Side-chain swaps in a nanobody against a DUF2384 protein

A tryptophan sits in one helix of the target, with a second tryptophan a turn further along and a loop of leucines and prolines just beyond. The target is a DUF2384 domain-containing protein from Oxalobacteraceae, possibly a single domain of it, and the binder is a 122-residue nanobody.

Target sequence: MTSATASKIPLPELESAIETLAIQVFKMVQESGNPAGFDASSWVRHWIHLPLPALGGKTPASYLSSSEGRRFISNVLAMTQSGAYA

Starting nanobody: DVQLVESGGGSVQAGGSLRLSCAASGRTEFILLMAWFRQAPGKEREFVVAIKRKSGSTSYADSVKGRFTISVDNAKDTVYLQMNSLKPEDTAVYYCAAGPLLSVGEEWFQYWGLGTQVTVSS

Folding the sequences together gives this model.
């Protein structure tokens, strides 16, 4: 069941969400360092399936079925950039 | 899918120096931030220092600024912590942490080492 959580999201919608997040992550790496050799799409595909303690053990993928969830995950990524400078 | 192994811990007199290493293995291409935390007996684990792998930017806890220096060797997926002017208050188990996110809060790190003991005697 859990391994198929992403299958509740239509594949085109999931791919679009991954692509949008990858664009964001690439810009974050580009702005904060050297993006050479960084595969943002691969990074996002890996990251969205990792349980995050900050999400109470849920995965980012579990939020991607709605536009509100996608915005929330985008904000999580953005927030972690400013936290690294604190 | 990432393993972190610390080394370089030991015993030293106050004023001495130690250099810790943390070697990462596995799917390290997804790690953007590496950090050191420490935990003294009876205390909560606390942040020591972090480094962004891509930029080299660092963030230090106030208690170690000027005494500790972090560096990264991305070719070896290894971070180092040079600890100078050690004080008895630095006695702790030092943990390497790593994760895909750029936040230094303990809850944002996905991977942790088992720790290495540092003991500073007066």
């Amino acid at each position: 069941m859990t391994s198929a959580t992403a299958s509740k999201i239509p594949l085109p919608e999931l791919e679009s969400a991954i692509e949008t997040l990858a664009i964001q992550v690439f810009k974050m790496v580009q702005e904060s360092g050297n993006p050479a050799g960084f595969d943002a799409s691969s990074w996002v595909r890996h990251w969205i399936h990792l349980p995050l303690p900050a999400l109470g053990g849920k995965t980012p993928a579990s939020y991607l079925s709605s536009s509100e969830g996608r915005r929330f995950i985008s904000n999580v990524l953005a927030m972690t950039q400013s936290g690294a400078y604190a | 899918d990432v393993q972190l192994v610390e080394s370089g811990g030991g015993s030293v007199q106050a004023g001495g120096s130690l250099r810790l290493s943390c070697a990462a293995s596995g799917r390290t291409e997804f790690i953007l931030l590496m950090a050191w935390f420490r935990q003294a007996p009876g205390k909560e684990r606390e942040f020591v220092v972090a480094i962004k792998r891509k930029s080299g930017s660092t963030s230090y806890a106030d208690s170690v600024k000027g005494r500790f220096t972090i560096s990264v060797d991305n070719a070896k997926d290894t971070v180092y912590l040079q600890m100078n002017s050690l004080k008895p208050e630095d006695t702790a188990v030092y943990y390497c942490a790593a994760g895909p996110l750029l936040s230094v809060g303990e809850e944002w790190f996905q991977y942790w080492g088992l720790g290495t003991q540092v003991t500073v005697s007066s």

All structures and outcomes here are computed, so every statement about binding is a prediction from a modeled interface, not a measurement. Residues are numbered sequentially along each chain, not by an antibody scheme. Each trial makes swaps in the nanobody's binding loops (CDR1, CDR2 and CDR3) and is compared with the reference, the best design so far. The first reference is the starting nanobody, which the model cannot place on the target with confidence.

Trial 1. What does F30Y/S59N/Q110K, one swap in each loop, do to the starting design? Prediction: It underperforms in silico and is dropped. The binder gains a ring hydroxyl at 30, an amide at 59 and a positive charge at 110. Neither version has a reliable pose, so contacts cannot explain the decline or assign it to one swap.

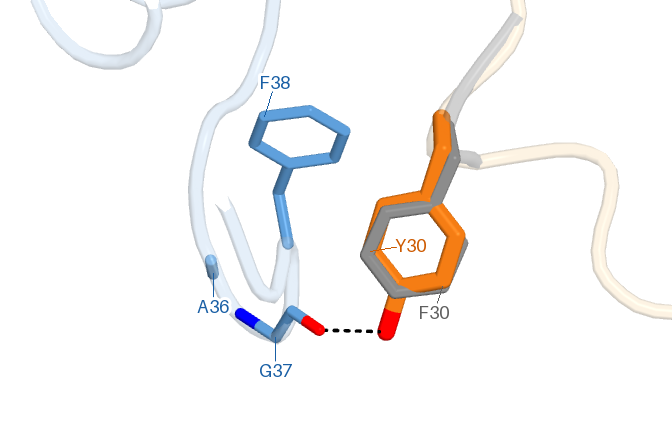
F30Y near target Ala36, Gly37 and Phe38, with the old binder laid onto the new pose, the old side chain in gray, the new one in orange and target residues in blue. These views use one predicted model apiece and draw its polar contacts as dashes; the text goes by what most predictions agree on, which may be fewer bonds.

Trial 2. How does P100V/E107I, both in CDR3, fare? Prediction: The variant is less likely to bind, by the model. Branched hydrophobic side chains replace a rigid proline and an acidic glutamate, yet the binder's placement stays uncertain. Either swap could be responsible, and neither is kept.

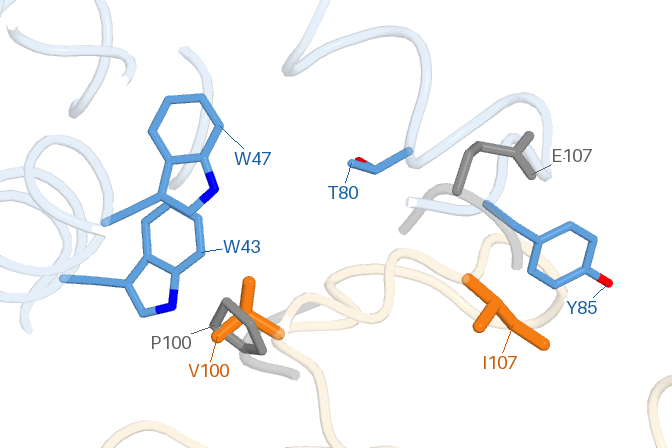
P100V/E107I with target Trp43, Trp47, Thr80 and Tyr85, the old binder laid onto the new pose.

Trial 3. Does K52V in CDR2 change anything? Prediction: Predicted affinity falls, and the binder keeps Lys52. Valine removes both the charge and the reach of lysine, but without a dependable pose there is no telling which matters.

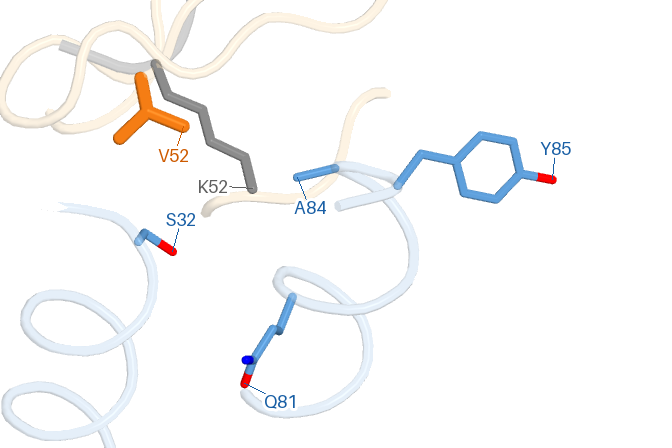
K52V with target Ser32, Gln81, Ala84 and Tyr85.

Trial 4. What about K54I, further along CDR2? Prediction: It performs about as well as the reference in silico. Trading this lysine for a hydrophobic side chain leaves the pose unresolved, and the reference stands.

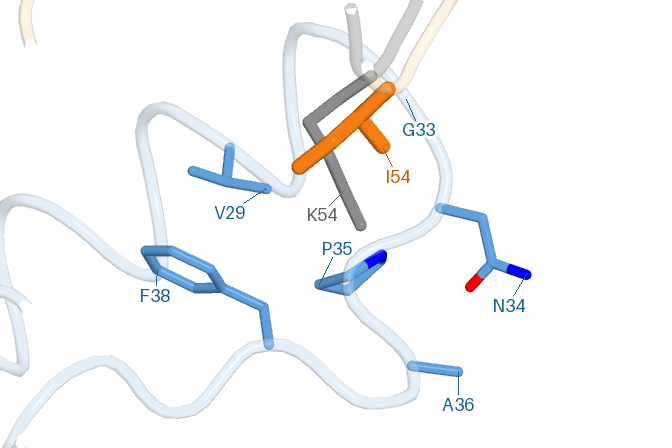
K54I with target Val29, Asn34, Pro35, Ala36 and Phe38.

Trial 5. What follows from F30L/K54S/Q110W, spread over all three loops? Prediction: The combination is expected to hurt and is set aside. The binder loses an aromatic ring in CDR1 and a charge in CDR2 while gaining a bulky indole in CDR3. No trustworthy contacts are available to separate these effects.

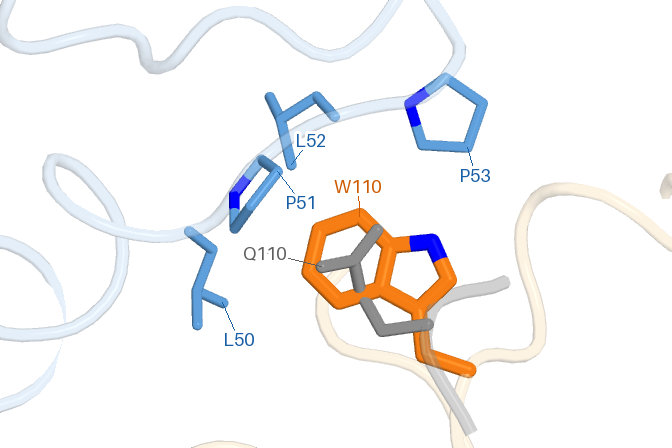
Q110W with target Leu50, Pro51, Leu52 and Pro53.

Trial 6. How does the design respond to S103L in CDR3? Prediction: Predicted affinity holds roughly level. Leucine offers more nonpolar surface than serine, but the binder still finds no definite position on the target, and the swap is not adopted.

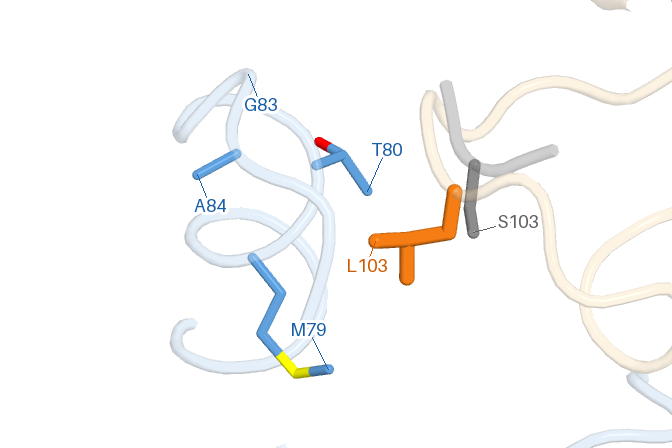
S103L with target Met79, Thr80, Gly83 and Ala84.

Trial 7. What does S59L do at the end of CDR2? Prediction: The variant is about as likely to bind as the reference, by the model. The binder's Leu59 only grazes target Tyr85, which is probably too little contact to matter. The reference is unchanged.

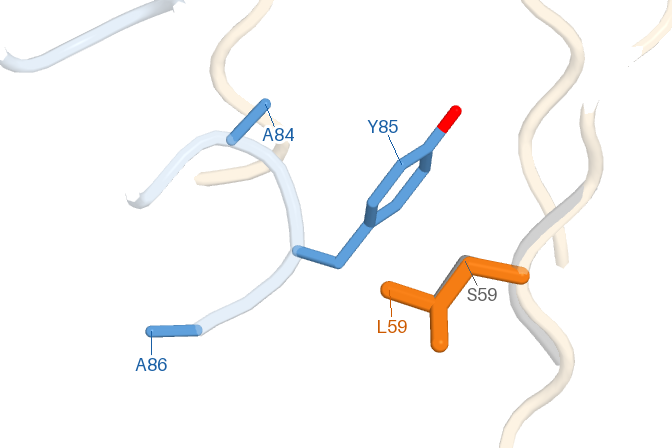
S59L with target Ala84, Tyr85 and Ala86.

Trial 8. How does S103D, an acidic side chain in CDR3, compare? Prediction: It makes a poorer predicted binder and is discarded. Since leucine here makes little difference, the negative charge may be the problem, though no reliable pose supports that inference.

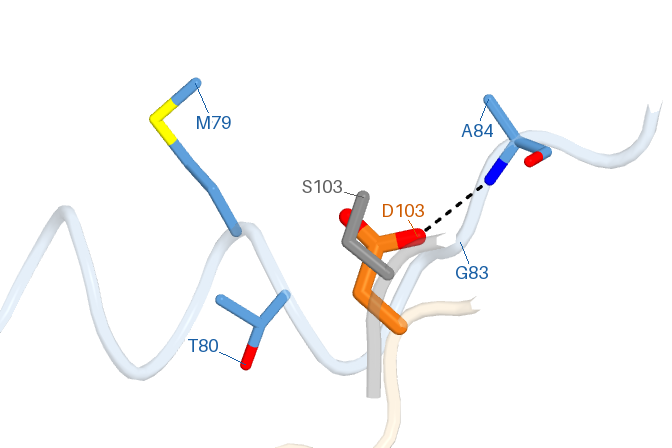
S103D with target Met79, Thr80, Gly83 and Ala84.

Trial 9. What comes of K52L/Q110M/Y111F, in CDR2 and CDR3? Prediction: This set underperforms in silico, so the reference stays. All three swaps make the binder less polar, and its placement remains unclear. The loss of Lys52 echoes trial 3, but the accompanying swaps prevent a firm attribution.

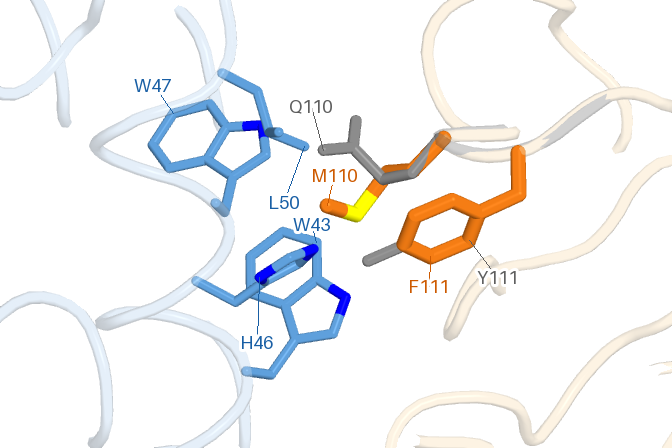
Q110M/Y111F with target Trp43, His46, Trp47 and Leu50, the old binder laid onto the new pose.

Trial 10. What is the effect of L32V/K54L, in CDR1 and CDR2? Prediction: Predicted affinity falls, and both swaps are dropped. Isoleucine is tolerated at binder position 54, which casts some suspicion on the shortening of Leu32. With no settled pose and no test of L32V alone, that remains a guess.

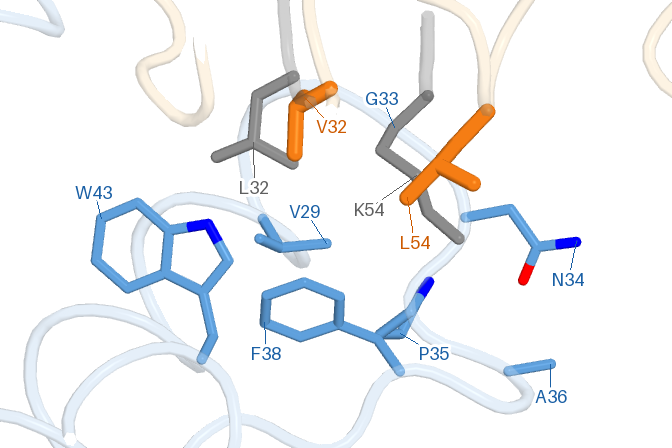
L32V/K54L with target Val29, Asn34, Pro35, Ala36, Phe38 and Trp43.

Trial 11. What does P100L in CDR3 do? Prediction: It outperforms the reference by a wide margin in silico and becomes the new reference. Where the binder with Pro100 has no reliable pose, Leu100 now rests against target Trp43, Trp47 and Leu50. These helix tryptophans and the adjoining loop leucine form a nonpolar patch well suited to an aliphatic side chain, and this single swap probably anchors CDR3 there. Removing proline may also free the backbone. Valine brings no such gain in trial 2, perhaps because it is shorter, or perhaps because E107I accompanies it.

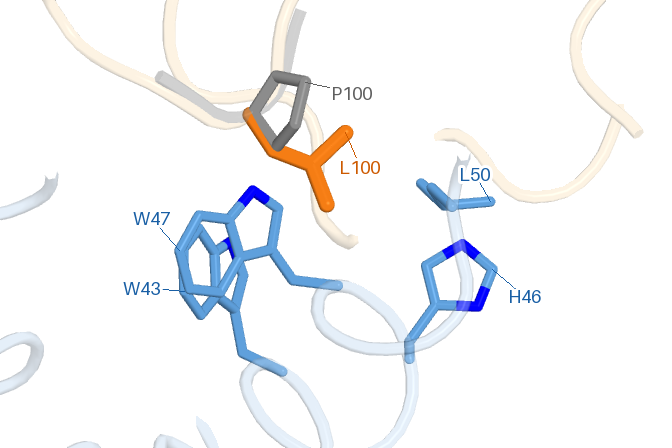
P100L with target Trp43, His46, Trp47 and Leu50.

Trial 12. With Leu100 in place, how does K54R/S103N, in CDR2 and CDR3, fare? Prediction: Predicted affinity rises sharply, and both swaps join the reference. The binder's Lys54 only brushes target Asn34, whereas Arg54 lies against Val29 and Phe38 and hydrogen-bonds to the backbone of Asn34 and Ala36. Arginine suits such a loop because its guanidinium can donate to several backbone carbonyls while the rest of the side chain covers nonpolar surface. Binder Asn103 touches target Thr80 just as serine does, and binder Trp108 loses its contact with that threonine. The contacts point toward Arg54 as the source of the gain, but neither swap is tested alone.

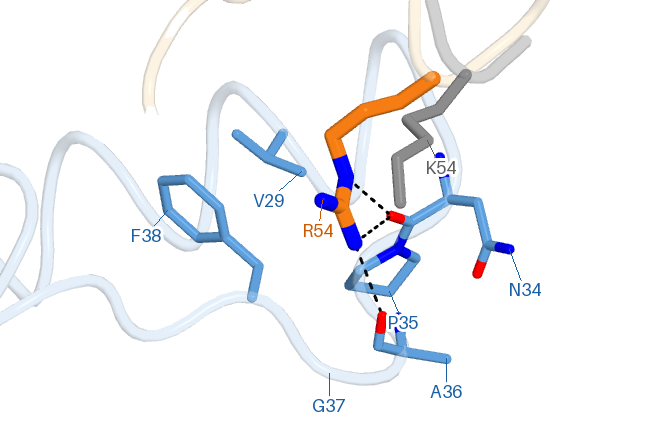
K54R with target Val29, Asn34, Pro35, Ala36, Gly37 and Phe38.

Trial 13. What does F30Y in CDR1 do by itself? Prediction: It is expected neither to help nor to hurt appreciably, and Phe30 stays. Either binder ring lies along target Ser42, Trp43 and His46, with a backbone hydrogen bond to Trp43. Tyrosine adds a hydrogen bond to Ser42, which may do little more than replace bonds to water.

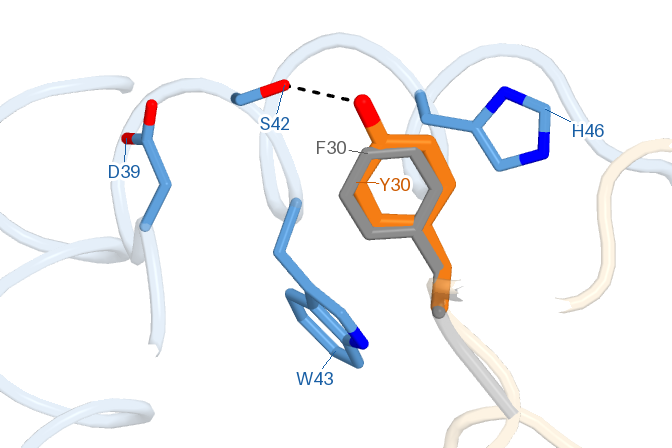
F30Y with target Asp39, Ser42, Trp43 and His46.

Trial 14. How do the aromatic swaps S59W/L101F, in CDR2 and CDR3, compare? Prediction: The result is a far poorer predicted binder, and it is rejected. Binder Trp59 presses against target Tyr85, which serine only skims. Binder Leu101 contacts target Trp43, Trp47, Leu52 and Thr80, and Phe101 keeps all of these except Trp43. The binder's Trp108 also parts from Leu52. A rigid ring may fit this hydrophobic patch less well than leucine and disturb CDR3, although the bulk of Trp59 could also be to blame.

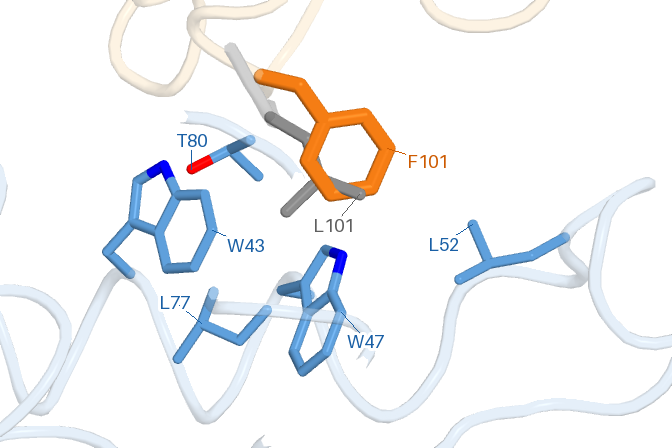
L101F with target Trp43, Trp47, Leu52, Leu77 and Thr80.

Trial 15. What happens with S59N/V104S/W108F, in CDR2 and CDR3? Prediction: The variant is more likely to bind, by the model, and all three swaps are carried forward. Binder Asn59 has no lasting target contact, giving up serine's faint touch on Tyr85. Val104 rests on target Ala84, while its replacement, Ser104, only grazes Ser82. Trp108 covers target Leu52, Ala54, Val76 and Met79, and the smaller Phe108 retains Ala54 and Met79. Elsewhere in the binder, Leu101 exchanges target Thr80 for Leu77, and Asn103 picks up Met79. The swapped residues thus touch less of the target, so their own contacts do not explain the gain. Smaller side chains may let CDR3 settle more comfortably, but no single swap can be credited.

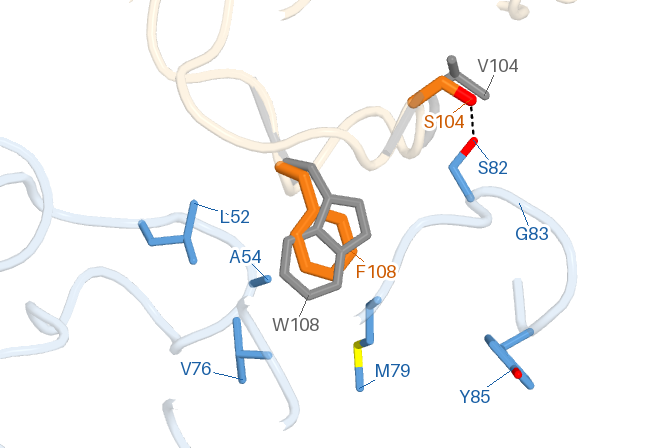
V104S/W108F with target Leu52, Ala54, Val76, Met79, Ser82, Gly83 and Tyr85.

Trial 16. How does F30Y in CDR1 behave on this reference? Prediction: Predicted affinity is essentially unchanged, and the binder keeps Phe30. Tyrosine preserves the packing against target Ser42, Trp43 and His46 and the backbone hydrogen bond to Trp43, this time without bonding to Ser42. The shared ring and backbone seem to do the work.

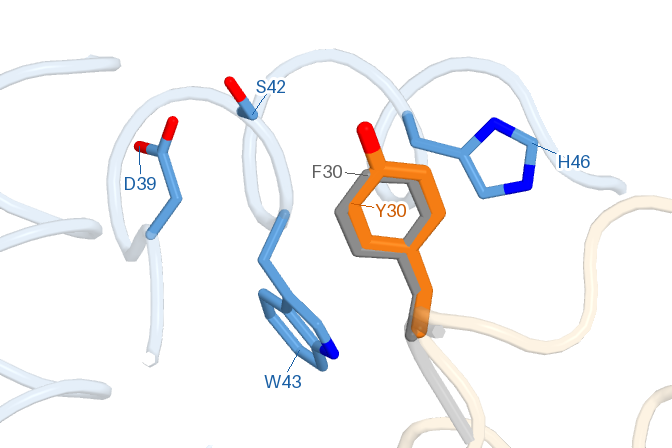
F30Y with target Asp39, Ser42, Trp43 and His46.

The best design overall comes from trial 15 and carries K54R/S59N/P100L/S103N/V104S/W108F. It is a far better predicted binder than the start, and its interface is modeled with confidence.

Final nanobody: DVQLVESGGGSVQAGGSLRLSCAASGRTEFILLMAWFRQAPGKEREFVVAIKRRSGSTNYADSVKGRFTISVDNAKDTVYLQMNSLKPEDTAVYYCAAGLLLNSGEEFFQYWGLGTQVTVSS

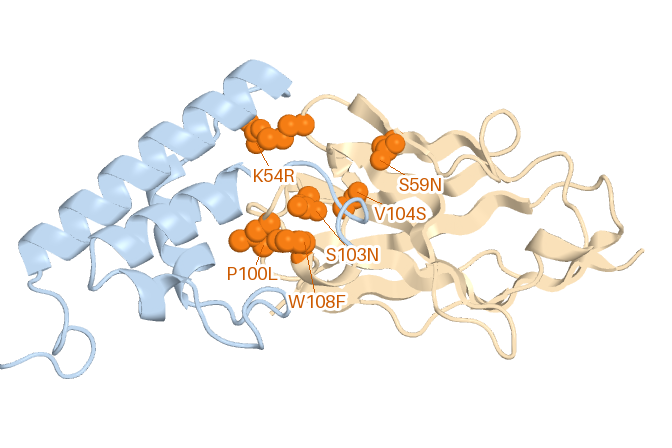
The whole final complex, with the target in pale blue, the binder in pale orange and the side chains that differ from the start as orange spheres.

What does this target want from a binder? The predictions favor hydrophobic cover for its Trp43 and Trp47. Leucine at binder position 100, the one swap shown to help on its own in silico, meets both tryptophans and Leu50, while binder Leu101 meets both along with Leu52 and Leu77. From CDR1, Leu32 touches target Val29 and Trp43, and an aromatic ring at position 30, either phenylalanine or tyrosine, lies along the same helix as the tryptophans.

Around that core, the favored design hydrogen-bonds to the target's backbone. Binder Arg54 bonds to Asn34 and Ala36 while resting on Phe38, Ser55 bonds to Ser32, and the main chain of Glu107 pairs with that of Ala54. Further packing comes from binder Lys52 on Ser32, Asn103 on Met79, Phe108 on Ala54 and Met79, and Gln110 on Leu52. Small polar residues suffice at binder positions 59 and 104.

The predictions argue against proline at 100 and against combining tryptophan at 59 with phenylalanine at 101. They also disfavor valine at 52 and aspartate at 103, though only in a binder that lacks a reliable pose. Added bulk or hydrophobicity alone is not enough: the model favors side chains that fit the tryptophan patch, with polar groups that can reach the backbone of the neighboring loops.